A binder at this site on a MazG-like nucleotide pyrophosphohydrolase, from an unclassified Caudoviricetes virus, faces a mixed chemical surface. Exposed strand backbone offers hydrogen bonds, while nearby helices and loops set greasy side chains among charged ones. Covering the nonpolar parts risks stripping water from polar groups that then need new partners.

The target sequence, possibly one domain of the protein: MSAYDRLRERLESTRGGFLTDLEVSVSDLEELLDEVGSGYEYAVQMADKWSGKAQDLSVVDWMSEEEARKELAYCLKNNKLRMEMGRKLFNTFALVRRRKAGEIEVVDTARQLP

The starting design, a 69-residue minibinder: MEKFRLRLFLERRGGPVYIDVTAEYDPKNGVYYVEIIVLKNGKSIRIPTTAESLEDVFDKVDDIAYALN

Folding the sequences together gives this model.
């Protein structure tokens, strides 16, 4: 039984009550947050500073959060260098995320014997 | 060693343009070996060159960006 299932059951068991608060275990919250967080992939989206138009999300490189944050830091470092050198062409950056596509799961197998 | 890399994204009236730069410093000859790839309208153009400094790299990149209007 997952932390999601435990929390859902507990919430449903209190739905008819008068309480607005629910005590939950820190470990269940941590597990749930990890499950939710592991379902995301991240990218650095570039925008043209002058037009304000952002890169289409269909062409960005989706990666882990760690990789995306490293890429963002590198982009900001180079952007700062260009600005310090008086360059007029540069980008702004946003860290974006999306839900990963689910894995395909076999639910049932149908067999025919020869 | 790690290469310097930079991407510029420019939104032009004809669509998005990307200028990808990779530069690697050669301490023996005191120059950067630079590769600039321009992506426009699904086509790419590779421009290999050299530069004496990162400022020179940026000059070359910006010259290309202004020429692509």
């Amino acid at each position: 039984m997952s932390a999601y299932d435990r929390l859902r059951e507990r919430l449903e068991s209190t739905r008819g009550g008068f309480l607005t608060d629910l005590e939950v275990s820190v470990s269940d919250l941590e597990e749930l947050l990890d499950e939710v967080g592991s379902g995301y992939e991240y990218a650095v989206q570039m925008a043209d500073k002058w037009s304000g138009k952002a890169q289409d999300l269909s062409v960005v490189d989706w990666m882990s959060e760690e990789e995306a944050r490293k890429e963002l830091a590198y982009c900001l470092k180079n952007n700062k260098l260009r600005m310090e050198m008086g360059r007029k062409l540069f980008n702004t950056f946003a860290l974006v995320r999306r839900r990963k596509a689910g894995e395909i799961e076999v639910v049932d197998t149908a067999r025919q014997l020869p | 060693m790690e290469k310097f890399r930079l991407r510029l994204f420019l939104e032009r009236r004809g669509g998005p343009v990307y200028i990808d730069v990779t530069a690697e410093y050669d301490p023996k000859n005191g120059v950067y070996y630079v590769e600039i790839i321009v992506l426009k309208n699904g086509k790419s153009i590779r421009i290999p060159t050299t530069a004496e400094s990162l400022e020179d790299v940026f000059d070359k990149v910006d010259d290309i960006a202004y020429a692509l209007n």

All structures and binding effects here are computed and would need to be checked by experiment. Each candidate is compared with its parent, the best design up to that point. Substitutions are always in the binder, which meets the target mainly through its first strand and its helix.

## Candidate 1: R7G

Arg7, on the binder's first strand, lies against target Met46. The predicted effect of R7G is a steep decline from the parent, and no reliable bound arrangement emerges. Glycine removes the side chain and makes the backbone more flexible, so the cost may come from both lost packing and a less stable strand.

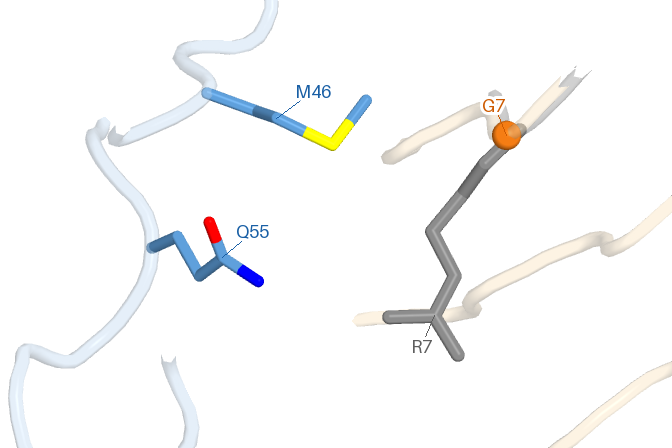
R7G overlaid on the parent's pose near Met46 and Gln55, with the old side chain in gray, the new residue in orange and target residues in blue. Throughout, dashed lines are the polar contacts of just the one model drawn; the text goes by what most predictions agree on, which may be fewer bonds.

## Candidate 2: F9H

Binder Phe9, on the same strand, contacts target Met46, Ala47, Asp48, Ala54 and Gln55 and makes a backbone hydrogen bond with Asn91. F9H is expected to weaken binding. His9 keeps Met46, Gln55 and the backbone bond but loses the rest, and binder Tyr18 stops hydrogen bonding to Gln55. A smaller, more polar ring probably fills this space less well.

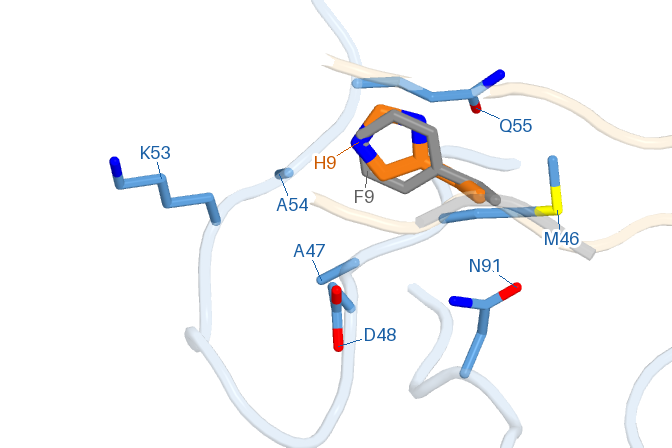
F9H with target Met46, Ala47, Asp48, Ala54, Gln55 and Asn91.

## Candidate 3: L8F+Y66F

Leu8, on the first strand, only grazes target Met46, Arg82, Leu89, Phe90 and Asn91, while Tyr66, on the binder's helix, rests against Leu89. Modeling suggests that with L8F+Y66F the binder loses affinity. Phe8 reaches Arg82, but Phe66 has no lasting target contact. Binder Tyr18 gains contact with Met46 and loses its hydrogen bond to Gln55. Neither substitution is tested alone, so the blame cannot be assigned.

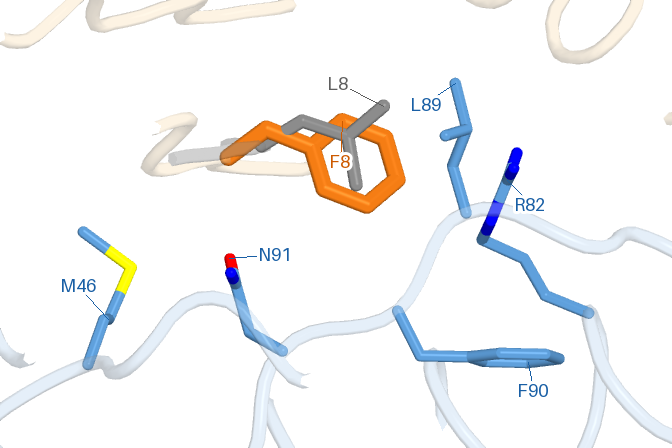
L8F with target Met46, Arg82, Leu89, Phe90 and Asn91.

## Candidate 4: L6F

Leu6, on the binder's first strand, leans on Arg82 in a target helix. The L6F variant is predicted to bind the target better, and it becomes the parent. Phe6 touches the same arginine, so no new partner explains the gain. A flat aromatic ring may simply cover this part of the helix more fully than leucine does.

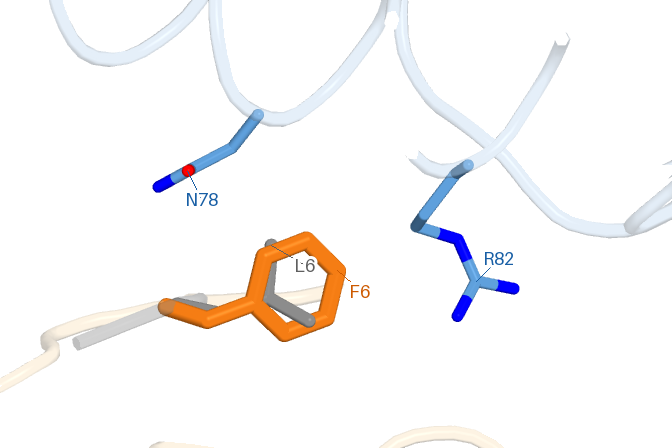
L6F beside target Asn78 and Arg82.

## Candidate 5: D62Y

Asp62, on the binder's helix, forms salt bridges with target Arg82 and Arg87. D62Y pushes predicted binding sharply downward, and the complex can no longer be modeled with confidence. Tyrosine removes the negative charge that pairs with these arginines and adds considerable bulk. This candidate alone cannot separate the two effects.

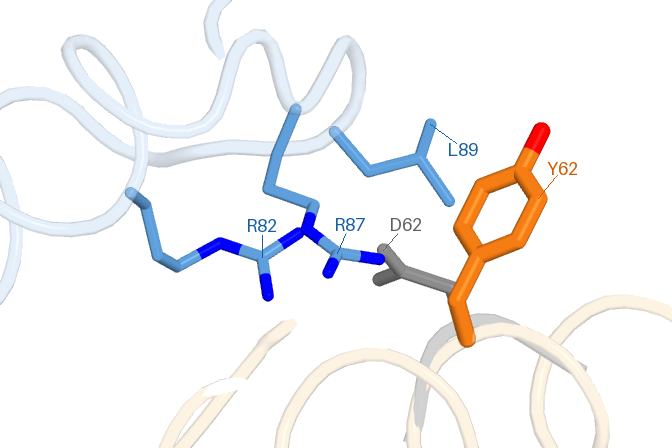
D62Y overlaid on the parent's pose, with target Arg82, Arg87 and Leu89.

## Candidate 6: D62N

D62N replaces the same arginine-bridging aspartate with its neutral amide. In the model, this appears to impair binding severely, again leaving no dependable pose. Asparagine is nearly the same size as aspartate and can still form hydrogen bonds, which points to charge as the property that matters between target Arg82 and Arg87.

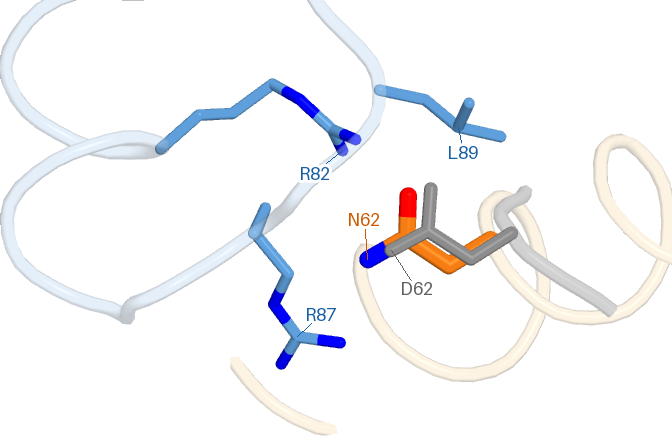
D62N overlaid on the parent's pose, with target Arg82, Arg87 and Leu89.

## Candidate 7: F9V

F9V puts a small, branched side chain in place of the ring that spans target Met46 to Asp48, Ala54 and Gln55. The computed result is a large drop from the parent, with no credible placement on the target. Valine is nonpolar and suits strands, so those qualities seem insufficient. Together with the milder loss from histidine, this suggests a need for a broad hydrophobic ring.

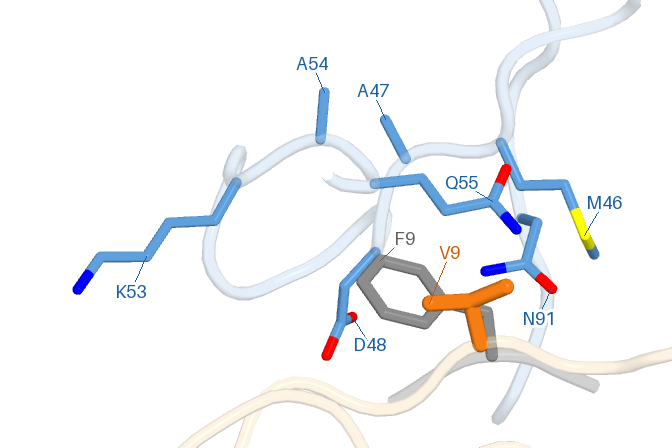
F9V overlaid on the parent's pose, with target Met46, Ala47, Asp48, Ala54 and Gln55.

## Candidate 8: D62L

D62L places a nonpolar side chain where binder Asp62 pairs with target Arg82 and Arg87. It is expected to weaken binding greatly, and the binder finds no convincing position. Aromatic, polar and aliphatic replacements now share this result, and their likeliest common defect is the missing carboxylate.

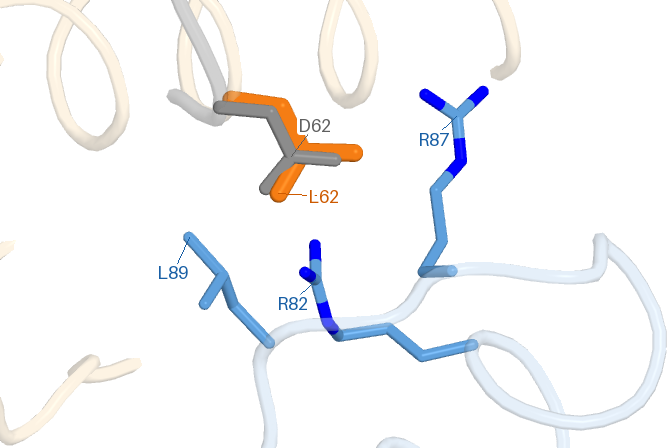
D62L overlaid on the parent's pose, with target Arg82, Arg87 and Leu89.

## Candidate 9: E11M

Glu11, late in the binder's first strand, makes a backbone hydrogen bond with target Asp48 and lies along Lys53. Modeling suggests that with E11M the binder gains affinity, so the substitution joins L6F in the parent. Met11 keeps these contacts and also nestles against Asp48. Binder Arg12 gains a salt bridge to Asp48, while binder Arg5 loses its bridge to Glu71. Removing a negative charge beside the target's aspartate plausibly relieves repulsion and allows closer packing.

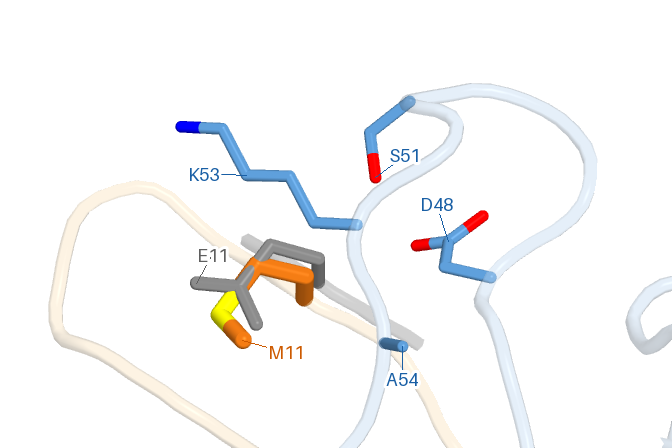
E11M with target Asp48, Ser51, Lys53 and Ala54.

## Candidate 10: L8Y

In the current parent, binder Leu8 touches target Phe90. The L8Y variant is predicted to bind about as well, and the parent stays. Tyr8 keeps Phe90 and adds Arg82. Binder Arg5 also regains its salt bridge to Glu71, contact with Tyr74 and a backbone hydrogen bond with Asn78. These added contacts bring no clear benefit, for reasons the structure does not reveal.

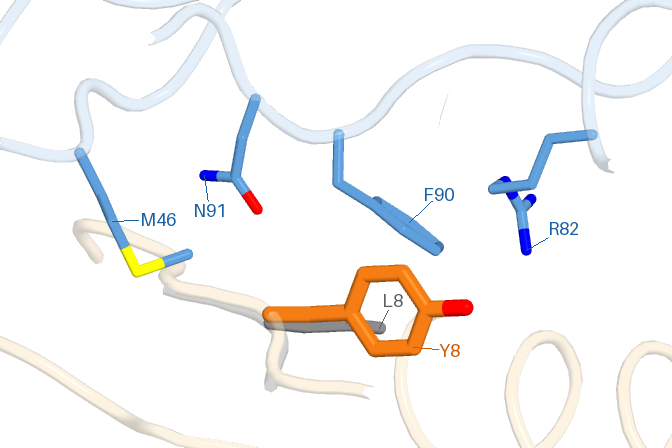
L8Y with target Met46, Arg82, Phe90 and Asn91.

## Candidate 11: R7H

R7H puts a compact ring where binder Arg7 meets target Met46. It moves predicted binding downward. His7 still touches Met46, binder Tyr18 now does too, and binder Arg5 gains a backbone hydrogen bond with Asn78, so the contacts do not explain the loss. Histidine and glycine both lack arginine's reach and dependable positive charge, either of which could matter.

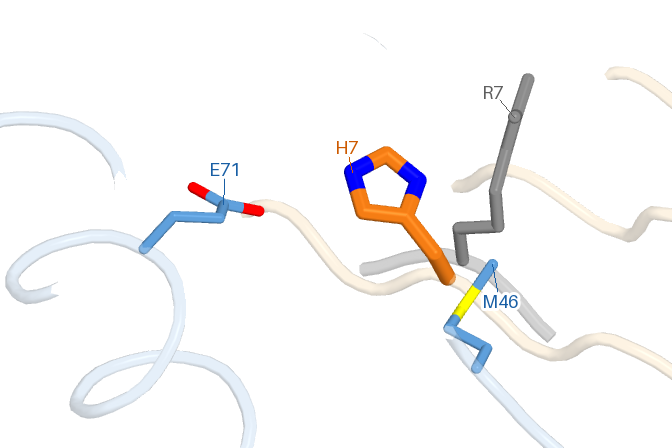
R7H with target Met46 and Glu71.

## Candidate 12: L8V

L8V shortens the binder side chain that rests on target Phe90. It appears to have no real effect on modeled binding, and it is not kept. Val8 still reaches Phe90. With leucine, valine and tyrosine performing alike, this position seems to accept a fair range of sizes.

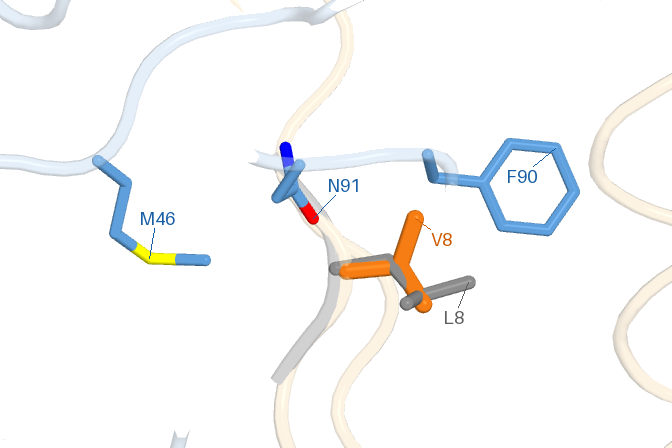
L8V with target Met46, Phe90 and Asn91.

## Candidate 13: L8Y+F58L

Binder Leu8 contacts target Phe90, and Phe58, on the binder's helix, sits against Leu81, Met85 and Arg87. The prediction for L8Y+F58L is an improvement over the parent, and both substitutions carry forward. Tyr8 adds Arg82, and binder Arg5 recovers Glu71, Tyr74 and Asn78, just as with L8Y alone. Leu58 keeps Met85 and Arg87 but gives up Leu81.

Because L8Y alone is neutral, F58L seems to make the difference, at least alongside Tyr8. The smaller side chain may let the helix settle more comfortably against the target.

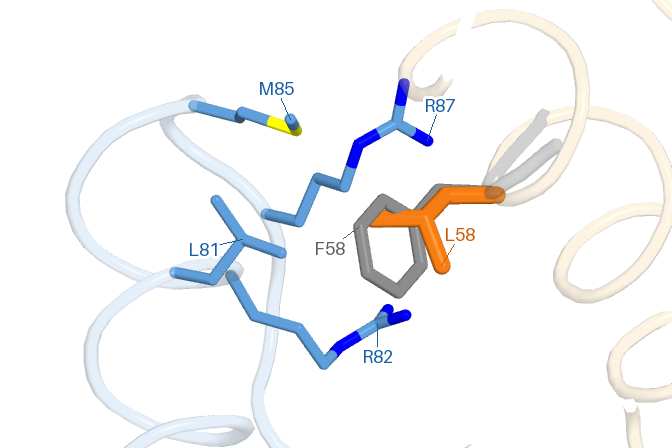
F58L with target Leu81, Arg82, Met85 and Arg87.

## Candidate 14: F4I+R12P

Phe4, early in the binder's first strand, only brushes target Tyr74, and Arg12, in the loop after that strand, now has only slight contact with Asp48. F4I+R12P is expected to weaken binding. Ile4 and Pro12 remain equally marginal, so the contacts offer no explanation. Proline could distort the loop, or the binder could miss the ring or the charge, but the pair does not distinguish these possibilities.

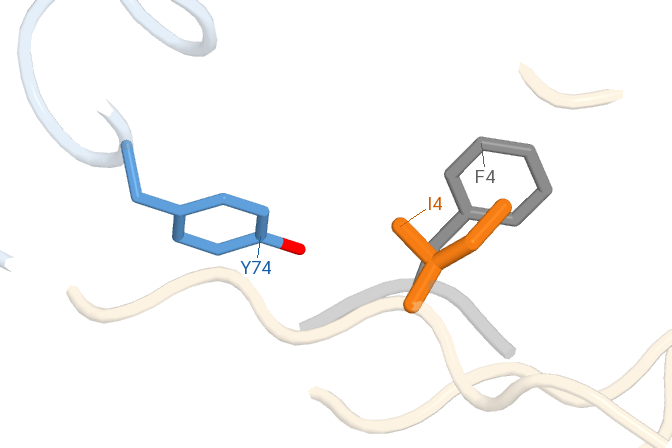
F4I beside target Tyr74.

## Candidate 15: Y8W

Binder Tyr8 lies against target Arg82 and Phe90. Modeling suggests that Y8W costs the binder affinity. Trp8 keeps the same partners, but binder Arg5 loses its salt bridge to Glu71 and binder Asp62 loses contact with Phe90. The bulky indole may exceed the room available at this otherwise tolerant position and shift its neighbors.

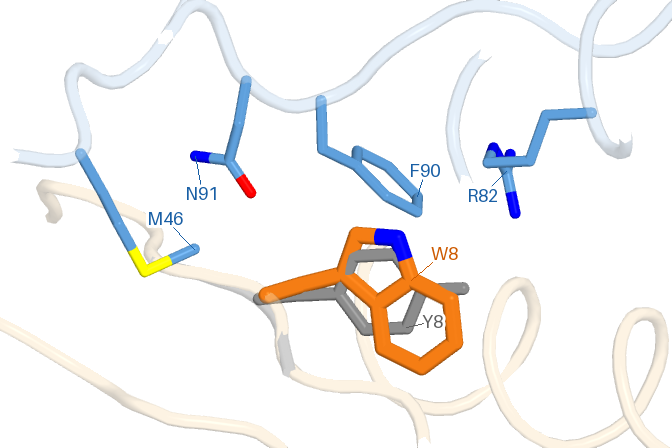
Y8W with target Met46, Arg82, Phe90 and Asn91.

## Candidate 16: A65Y

Ala65, on the binder's helix, touches target Phe90. The A65Y variant is predicted to bind about the same, so the parent stands. Tyr65 keeps that contact, but binder Leu10 and Asp62 lose theirs with Phe90, and binder Met11 no longer packs against Asp48. The larger ring seems to trade existing contacts for its own.

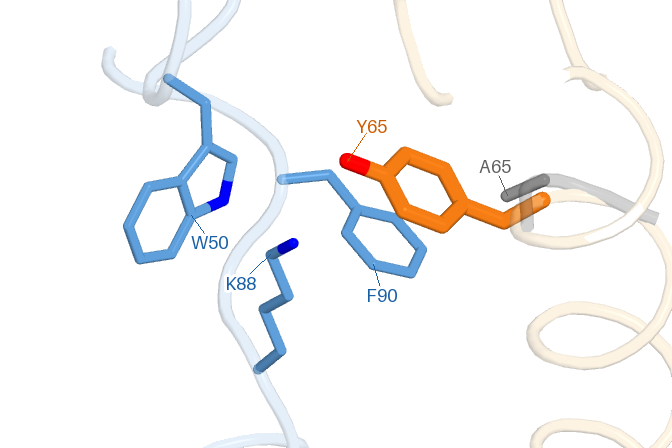
A65Y with target Trp50, Lys88 and Phe90.

## What the target wants

The best design is candidate 13, which carries L6F+L8Y+E11M+F58L. It has a confidently modeled interface and is predicted to bind far better than the starting design.

Its sequence: MEKFRFRYFLMRRGGPVYIDVTAEYDPKNGVYYVEIIVLKNGKSIRIPTTAESLEDVLDKVDDIAYALN

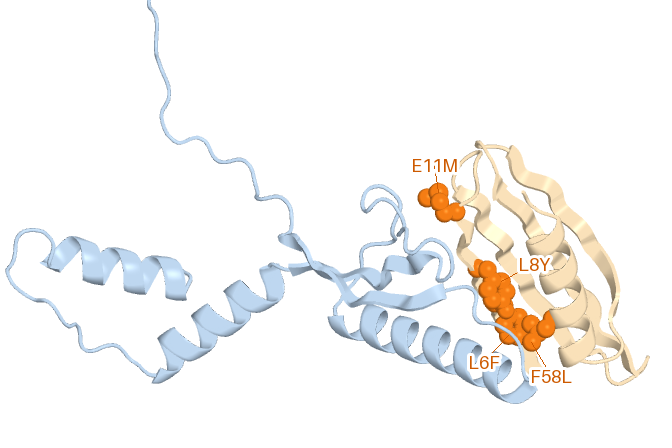
The final complex, with the target in pale blue, the binder in pale orange and side chains that differ from the start as orange spheres.

The predictions favor a binder strand held by backbone hydrogen bonds, from Arg5 to target Tyr74 and Asn78, from Phe9 to Asn91, and from Met11 to Asp48. Along it, position 9 does best with a broad hydrophobic ring beside target Met46 and Ala54. Position 7 prefers arginine, which in the final model forms a salt bridge with target Asp61. Phenylalanine suits position 6, finally resting on target Asn78 and Leu81, and methionine does better than glutamate at position 11, beside target Asp48.

On the binder's helix, the predictions favor a carboxylate at position 62, between target Arg82 and Arg87, with binder Asp59 also pairing with Arg87. Leucine suits position 58 against target Met85, at least with Tyr8 present. Binder Tyr8, Leu10, Ala65 and Tyr66 gather around target Phe90, where extra bulk brings no predicted gain by itself.

The changes the predictions most disfavor are removing the charge at position 62 and shrinking the side chains at positions 7 and 9. Tryptophan at position 8 is also best avoided.